# Side-chain substitutions in an antibody Fv against a thioredoxin-like protein

The target, a thioredoxin-like protein from Hyphomicrobiales: MRAMAAELIVFERDGCPWCQRWNREVGAVYDKTDEAKRLPLRRVNLDRGTAQGLRLDMPVRFTPTFVVVDQDREVGRITGYINDDTFWGLLGTLIAKLPPPVAESSVSAIQR

The starting Fv: VH: EVQLVESGGGLVQPGGSLRLSCAASGFELELYFIHWVRQAPGKGLEWVASIVLGYDIISYADSVKGRFTISADTSKNTAYLQMNSLRAEDTAVYYCARSRRYGLAYWGQGTLVTVSS VL: DIQMTQSPSSLSASVGDRVTITCRASQSVSARLAWYQQKPGKAPKLLIYSATKLQSGVPSRFSGSRSGTDFTLTISSLQPEDFATYYCQQYFGGPGTFGQGTKVEIK

The predicted pose of the binder on its target:
Amino acid sequence: MRAMAAELIVFERDGCPWCQRWNREVGAVYDKTDEAKRLPLRRVNLDRGTAQGLRLDMPVRFTPTFVVVDQDREVGRITGYINDDTFWGLLGTLIAKLPPPVAESSVSAIQR
Amino acid sequence: EVQLVESGGGLVQPGGSLRLSCAASGFELELYFIHWVRQAPGKGLEWVASIVLGYDIISYADSVKGRFTISADTSKNTAYLQMNSLRAEDTAVYYCARSRRYGLAYWGQGTLVTVSS
Amino acid sequence: DIQMTQSPSSLSASVGDRVTITCRASQSVSARLAWYQQKPGKAPKLLIYSATKLQSGVPSRFSGSRSGTDFTLTISSLQPEDFATYYCQQYFGGPGTFGQGTKVEIK
């Protein structure tokens, strides 16, 4: 049985300056964020592999490229990295396209 | 210091057109979300449109889609809101704001648009 | 769309009172919620960001809290300059939806 969770996929390459900048500013702390709880990060290095089992709307041609997938199907993407403020804003708009998380109903029993 | 200054508001008849400007200083406008937020007299805040020019991404509220166009000119570091087919319910103070991860930290002073016969 | 239900619509209070304003999001917005103060004729002013963090220059009598999708702005001891309208805003997904506002008036 396989969990059909949404995830964020970052496509990167070795020696990519904007990939390195994103990793310093966002990637280093991403797993600690509320966004990561909704969208666990998956890394694909185009120099060392391919994005098997994903139905992308188009090939990835730039690095970094960020793709939100749900049930292995692309929901949307962010091509390139400019700064952390804009990255988080764009990711937020993609998260808004996802269905509400189901697990939150099981937490309601922790009433105040 | 980050500043946003709106201009171009005024009195216009229903069905008319008006173009608002948001002049930015202290940052490169194309690198950030720029929003237009309006407030009808005595009412609350309503998001109208957003642009991130560096990603070529634009979005509109349903109430203005097809009538309003947001754009930006990097050489002037200025965003614009072209408002066509204006209606009385478009009467409001229009604010330009820059978002960041922490909400709308930077606001202009607003410019009043009045749509009346 | 993420709807923000703000309450109360208005309240009357005296200088020195503890004031509490709430917002409920229709779904999770994580901690991506802001509180604004607006005085007549002025642009909104950011008070609280990330649900609980105080913006620079804002007095410490203002505080924010979060429990799931419920968010609270508290003014611990109301001052004369605090009579204003307050708005919450989610900025996690979509175009940044606002609550309808809470007017705080002098009793």

The site comprises a strand and loop at Ile78–Asn83, the helix from Asp85 to Ala96, and the nearby acidic pair Asp34 and Glu35. Binder residues carry the prefix H: (heavy) or L: (light) and are numbered sequentially along each chain; target residues have no prefix. All structures and outcomes are computed predictions, untested by experiment.

## Alanine at H:101, methionine at L:32

The first candidate has alanine in place of H:Arg101 and methionine in place of L:Arg32. Both arginines form salt bridges with Glu35 and lie against Trp88. It ranks far worse than the starting design, with no reliable pose, perhaps because Glu35 loses both positive partners at once.

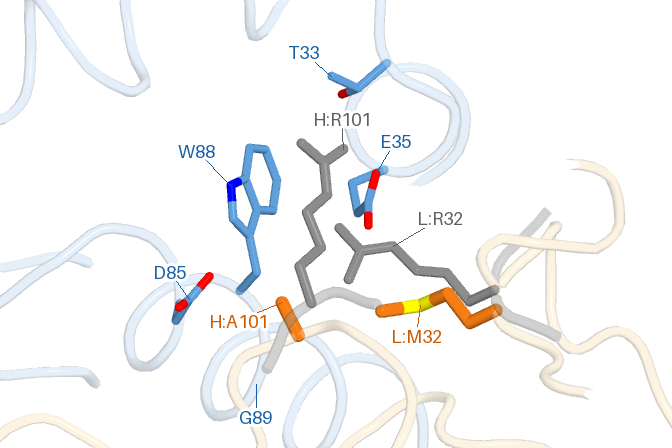
H:Ala101 and L:Met32, overlaid on the earlier pose near Glu35 and Trp88, with old side chains gray, new ones orange and target residues blue. Here and below, any dashes link polar atoms that lie close in one sampled model; the discussion ignores those that don't recur across predictions.

## Tyrosine at H:100, threonine at L:94

Tyrosine in place of H:Arg100, which pairs with Asp85, accompanies threonine in place of L:Gly94, which grazes Gly92 and Thr93. The ranking is essentially unchanged. The tyrosine only brushes Asp85 and the threonine makes no lasting contact, while H:Tyr102 reaches Trp88. The salt bridge seems dispensable.

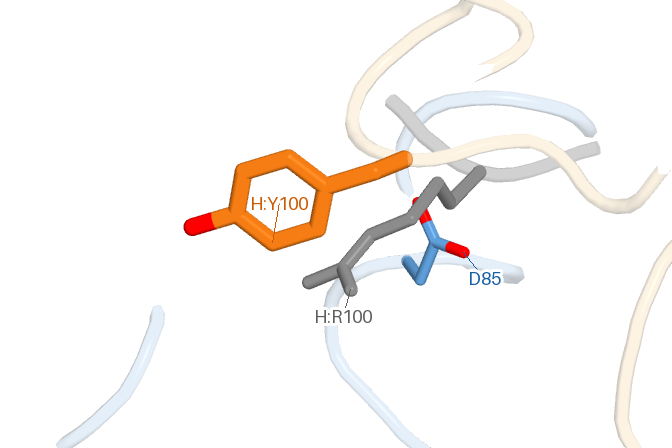
H:Tyr100 beside Asp85.

## Aspartate at H:31, tyrosine at L:30

This candidate carries aspartate in place of H:Leu31 and tyrosine in place of L:Ser30. The leucine rests on Ile82, its backbone hydrogen-bonding to Asn83 and Thr86; the serine touches Asp34. A predicted gain makes this the current lead. Aspartate preserves the leucine's contacts and tyrosine adds Arg38. That extra surface may help, though neither substitution is tested alone.

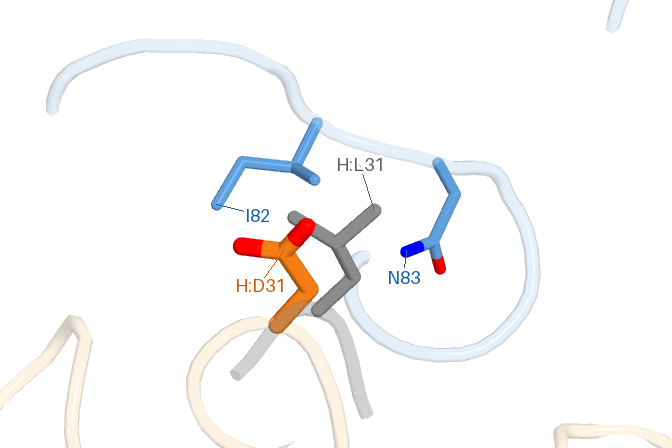
H:Asp31 beside Ile82 and Asn83.

## Glutamine at H:99

Glutamine in place of H:Ser99 lengthens a residue that scarcely meets Asp85. The candidate is far superior by the score and becomes the current lead. Glutamine itself only skims Asp85 and Gly89, but H:Tyr102 gains hydrogen bonds to Glu35 and the Trp88 backbone, and H:Phe33 reaches Thr86, while L:Arg32 loses its salt bridge. The benefit is probably indirect, through repositioning of the loop.

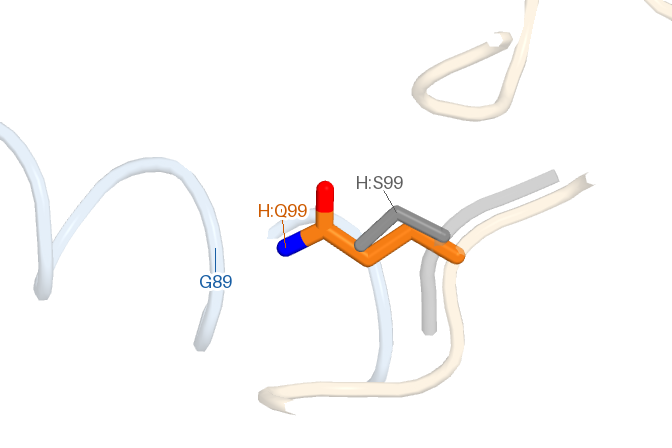
H:Gln99 near Gly89.

## Glycine at H:30, lysine at H:100, alanine at H:101, serine at L:30

Here glycine stands in place of the noncontacting H:Glu30, lysine in place of H:Arg100 on Asp85, and alanine in place of H:Arg101 on Glu35 and Trp88. Serine in place of L:Tyr30 removes a ring touching Arg38, Ile95 and Pro101. The candidate ranks worse. Glycine stays clear, lysine retains Asp85 and alanine retains Trp88, but serine merely grazes Asp34. Losing the ring's contacts and the Glu35 salt bridge together may be responsible.

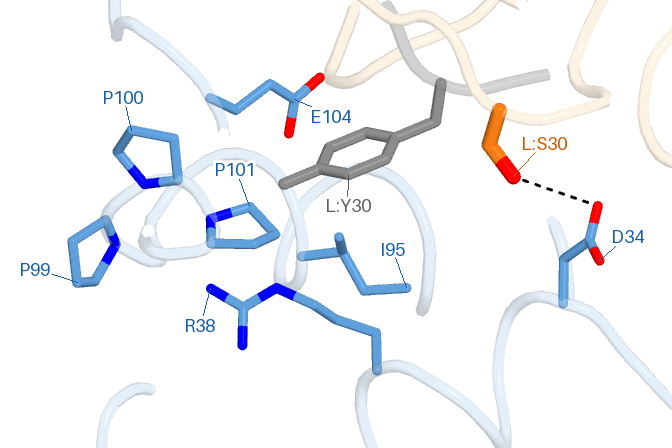
L:Ser30 with Asp34, Arg38, Ile95 and Pro101.

## Leucine at H:32

Leucine in place of H:Tyr32 removes a ring lying against Asn83 and Asp85. The predicted loss is large. Leucine hardly reaches Thr86, and the pose shifts, separating H:Phe33 from Thr86 and Leu90, and H:Tyr102 from Glu35. The ring apparently helps orient the whole interface.

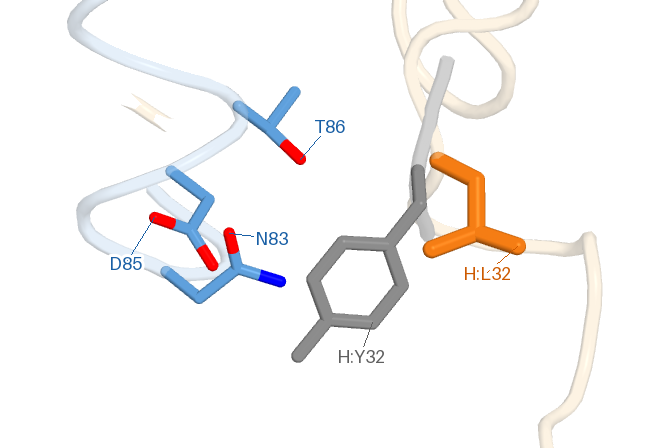
H:Leu32 with Asn83, Asp85 and Thr86.

## Lysine at H:100, tyrosine at L:32

Lysine in place of H:Arg100, on Asp85, is paired with tyrosine in place of L:Arg32, now on Gly92 and Ile95. The result is level with the current lead, which is kept. Lysine still meets Asp85 and tyrosine meets Ile95, suggesting that L:32 needs no charge in this pose.

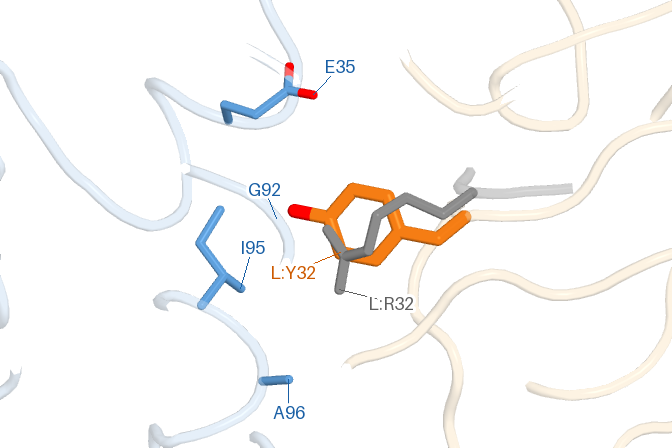
L:Tyr32 with Gly92 and Ile95.

## Isoleucine at H:32, proline at L:30, serine at L:32, leucine at L:92

Isoleucine in place of H:Tyr32 alters the contact with Asn83 and Asp85. The light chain takes proline in place of L:Tyr30 (on Arg38, Ile95 and Pro101), serine in place of L:Arg32 (on Gly92 and Ile95) and leucine in place of L:Phe92 (on Ala96). This candidate is far inferior by the score. Proline and leucine both reach Ile95, but serine loses contact and isoleucine only brushes Thr86. H:Phe33 again leaves Leu90, so the missing H:32 ring is a plausible contributor.

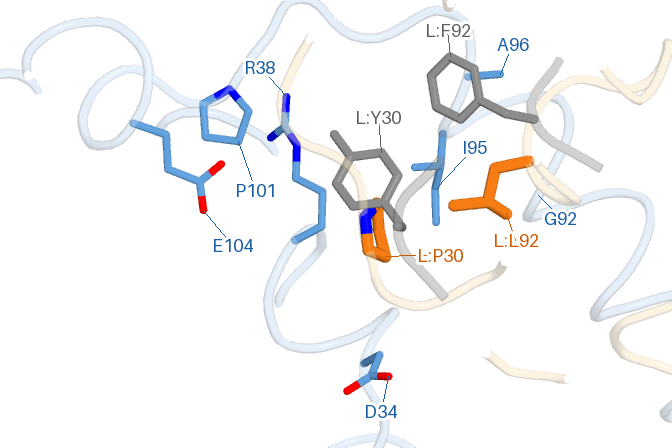
L:Pro30 and L:Leu92 with Asp34, Gly92, Ile95 and Ala96.

## Tyrosine at H:33, serine at H:102

Tyrosine in place of H:Phe33 adds a hydroxyl to a ring covering Thr86, Gly89 and Leu90. Serine in place of H:Tyr102 shortens a residue that hydrogen-bonds to Glu35 and the Trp88 backbone and lies on Trp88 and Gly92. The pair ranks much worse. The new tyrosine keeps Gly89 and Leu90, whereas serine holds nothing, making it the likelier cause.

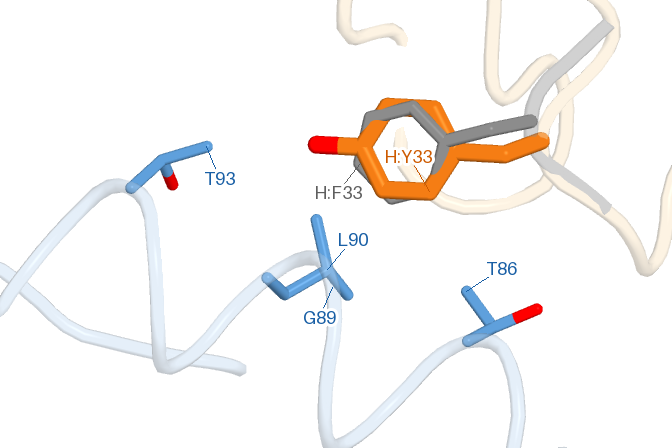
H:Tyr33 with Thr86, Gly89 and Leu90.

## Lysine at H:100

Lysine in place of H:Arg100, against Asp85, is now tried alone. It makes no appreciable difference, and the current lead stands. Lysine maintains the contact, consistent with a tolerant position.

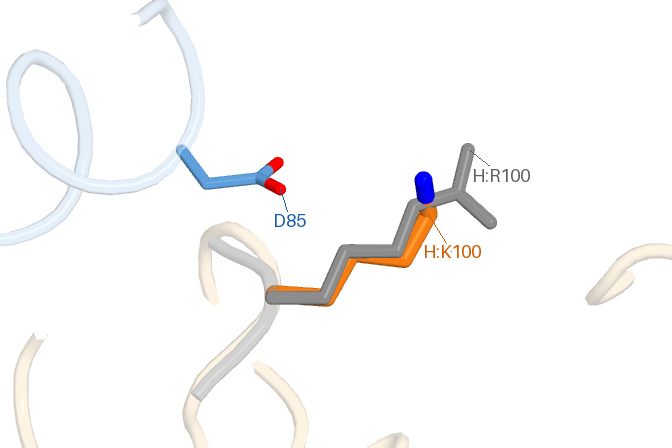
H:Lys100 beside Asp85.

## Asparagine at H:32, glycine at H:101

The substitutions are asparagine in place of H:Tyr32, on Asn83 and Asp85, and glycine in place of H:Arg101, on Glu35 and Trp88. A large predicted loss follows. Asparagine finds no stable partner, glycine just skims Asp85, and the pose moves. A small polar group seems no better a replacement for the ring than an aliphatic one, although glycine may share the blame.

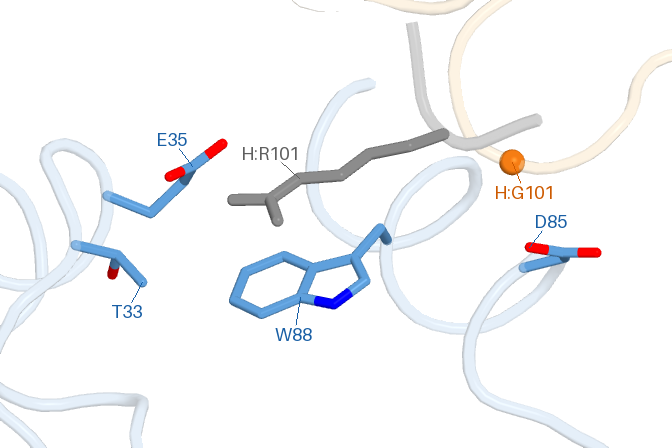
H:Gly101 with Glu35, Asp85 and Trp88.

## Alanine at H:101, glycine at L:30

Alanine in place of H:Arg101, the partner of Glu35 and Trp88, joins glycine in place of L:Tyr30, which touches Arg38, Ile95 and Pro101. The combination is inferior by the score. Alanine keeps Trp88 and bonds to Asp85 through its backbone, while glycine grazes Asp34. L:Arg32 takes over Glu35, but H:Tyr102 loses its hydrogen bonds, which may explain the decline.

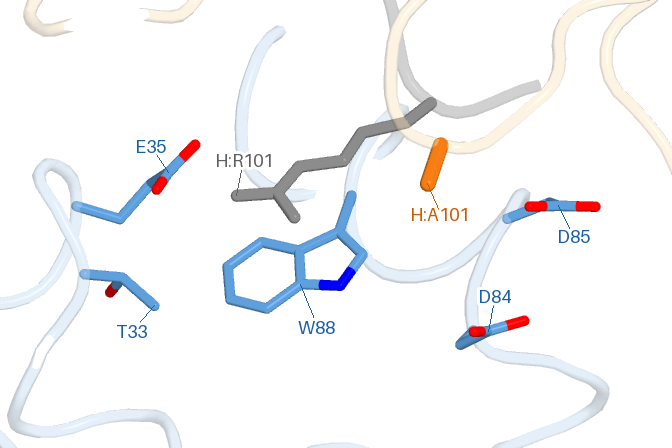
H:Ala101 with Glu35, Asp85 and Trp88.

## Histidine at H:53

Histidine in place of H:Leu53 changes a residue with no persistent target contact. The candidate ranks about the same and is not adopted. Histidine also stays clear of the target, presumably explaining the indifference.

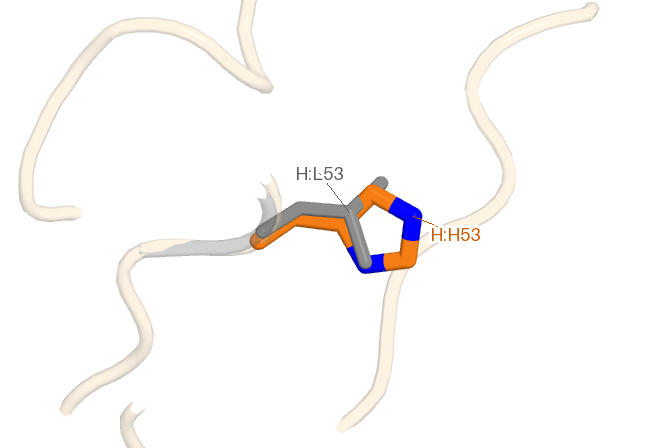
H:His53, with no target residue close enough to draw.

## Leucine at H:33

Leucine in place of H:Phe33 removes the ring over Thr86, Gly89 and Leu90. By the score, this is far inferior. Leucine retains only Gly89, and H:Tyr102 loses its hydrogen bonds and Gly92. Glycine leaves a flat patch on a helix, which a ring probably covers better than a branched chain.

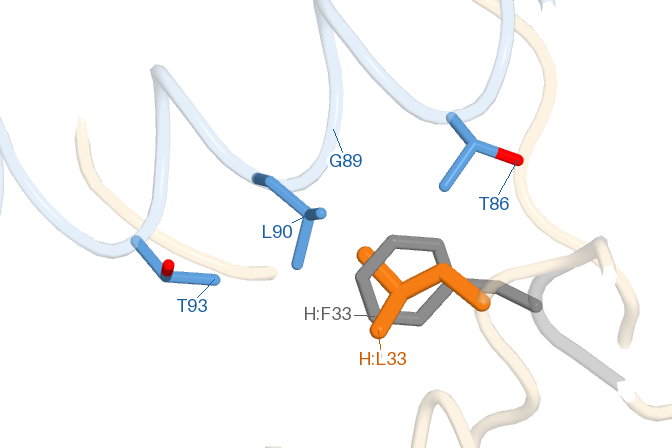
H:Leu33 with Thr86, Gly89 and Leu90.

## Asparagine at H:31, leucine at H:33, arginine at H:102, asparagine at L:28

Asparagine in place of H:Asp31 (on Ile82, Asn83 and Thr86) comes with leucine in place of H:Phe33 (on Thr86, Gly89 and Leu90). The candidate also has arginine in place of H:Tyr102 (on Glu35, Trp88 and Gly92) and asparagine in place of L:Ser28 (grazing Glu104). It ranks far worse. H:Asn31 preserves its contacts, but leucine only skims the helix, and the arginine and L:Asn28 hold nothing. Removing both rings is the probable cause.

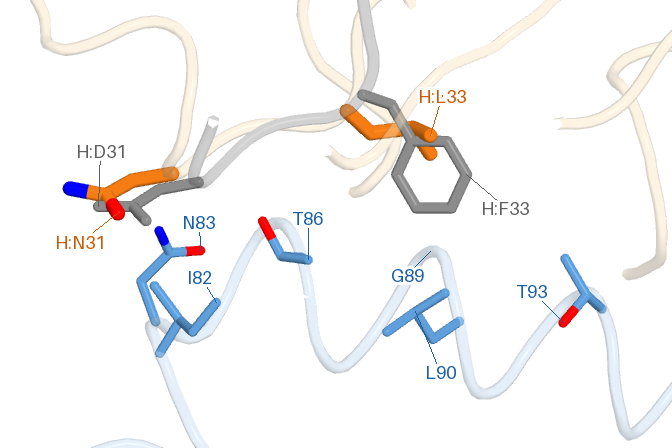
H:Asn31 and H:Leu33 with Ile82, Asn83, Thr86 and Gly89.

## Leucine at H:52, alanine at H:101, glycine at L:30, asparagine at L:31

This candidate has leucine in place of H:Val52, which barely reaches Thr86 and Leu90, and asparagine in place of L:Ala31, which brushes Asp34. It repeats alanine in place of H:Arg101 (on Glu35 and Trp88) and glycine in place of L:Tyr30 (on Arg38, Ile95 and Pro101). It ranks better and becomes the current lead.

The longer leucine settles against Thr86 and Leu90, while asparagine touches Asp34 and hydrogen-bonds to Glu35. Alanine keeps Trp88, glycine is free of the target, and L:Arg66 pairs with Asp34. Because the alanine and glycine together rank worse without them, the leucine, the asparagine or both appear to supply the gain.

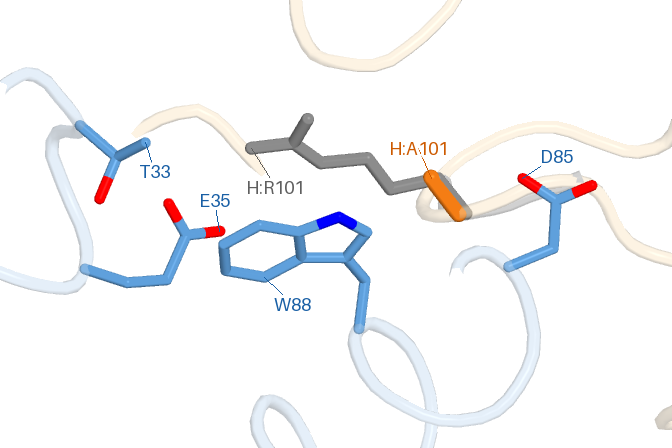
H:Ala101 with Glu35 and Trp88.

## Tryptophan at H:31, leucine at H:33, phenylalanine at H:55, arginine at L:31

Tryptophan in place of H:Asp31 (on Ile82, Asn83 and Thr86) accompanies leucine in place of H:Phe33 (on Gly89 and Leu90) and arginine in place of L:Asn31 (on Asp34 and Glu35). Phenylalanine in place of H:Tyr55 keeps a ring that covers Ile78, Ile82 and Leu90, but removes the hydroxyl bonded to the Thr79 and Gly80 backbone. The predicted loss is large.

Tryptophan retains its contacts, but leucine loses Leu90 and phenylalanine cannot form the hydrogen bonds. Arginine pairs with Asp34 yet sits near the like-charged Lys37, and the pose shifts. Several changes may contribute; only the leucine has also ranked worse alone.

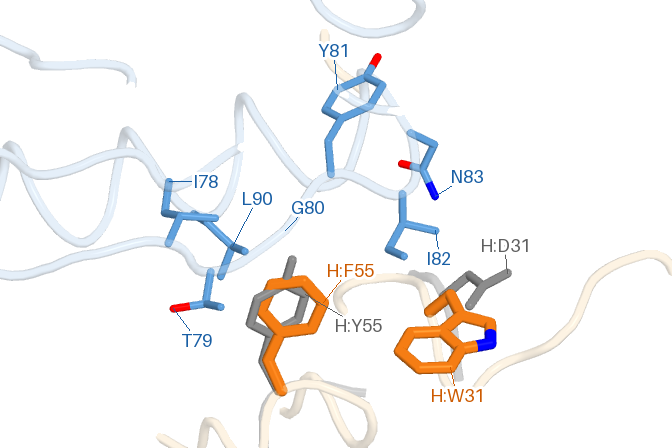
H:Phe55 and H:Trp31 with Ile78, Thr79, Gly80, Ile82 and Leu90.

## Leucine at H:33, isoleucine at H:52, lysine at H:102, arginine at L:93

Leucine in place of H:Phe33 and isoleucine in place of H:Leu52 alter neighbors of Leu90. They come with lysine in place of H:Tyr102, on Glu35, Trp88 and Gly92, and arginine in place of L:Gly93, which skims Gly92, Thr93 and Ala96. The candidate ranks far worse. No dependable pose emerges, so contacts cannot explain the result, though both rings facing the helix are again absent.

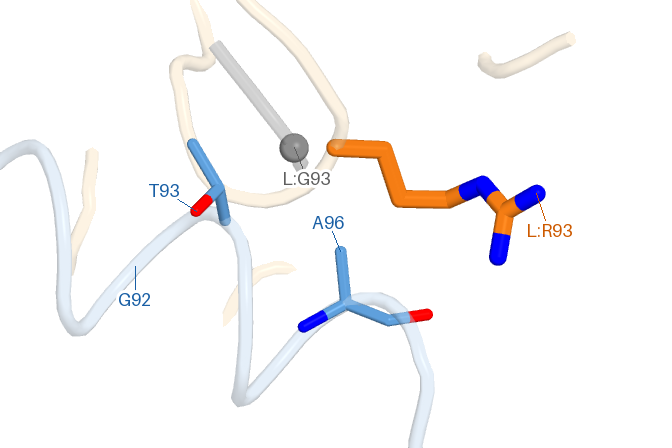
L:Arg93, overlaid on the earlier pose near Gly92, Thr93 and Ala96.

## The final design and the preferences of the site

The best design carries H:Asp31, H:Leu52, H:Gln99, H:Ala101, L:Gly30 and L:Asn31. It ranks far better than the start, with a confidently predicted interface.

Its sequence: VH: EVQLVESGGGLVQPGGSLRLSCAASGFELEDYFIHWVRQAPGKGLEWVASILLGYDIISYADSVKGRFTISADTSKNTAYLQMNSLRAEDTAVYYCARQRAYGLAYWGQGTLVTVSS VL: DIQMTQSPSSLSASVGDRVTITCRASQSVGNRLAWYQQKPGKAPKLLIYSATKLQSGVPSRFSGSRSGTDFTLTISSLQPEDFATYYCQQYFGGPGTFGQGTKVEIK

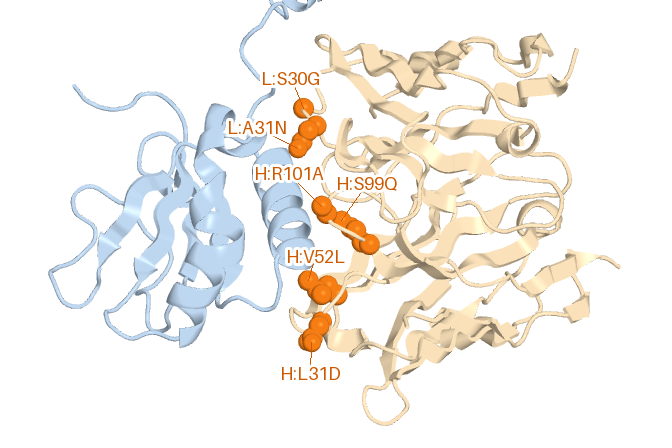
The final complex, with the target pale blue, the binder pale orange and side chains that differ from the start as orange spheres.

The predictions favor an aromatic core: tyrosine at H:32 against Asn83, phenylalanine at H:33 over Gly89 and Leu90, and tyrosine at H:102 on Trp88 and Glu35. Tyrosine at H:55 combines hydrophobic contact with hydrogen bonds to the target backbone. Evidence is direct for H:32 and H:33, but comes only from combined substitutions for H:55 and H:102.

Around this core, the predictions favor glutamine at H:99 and, jointly, leucine at H:52 against Leu90 with asparagine at L:31 facing the acidic pair. H:31 keeps its backbone bonds with varied side chains, while H:53 and H:100 tolerate the changes tried. The changes to avoid are replacing the core rings with nonaromatic residues and removing partners of Glu35 without supplying another.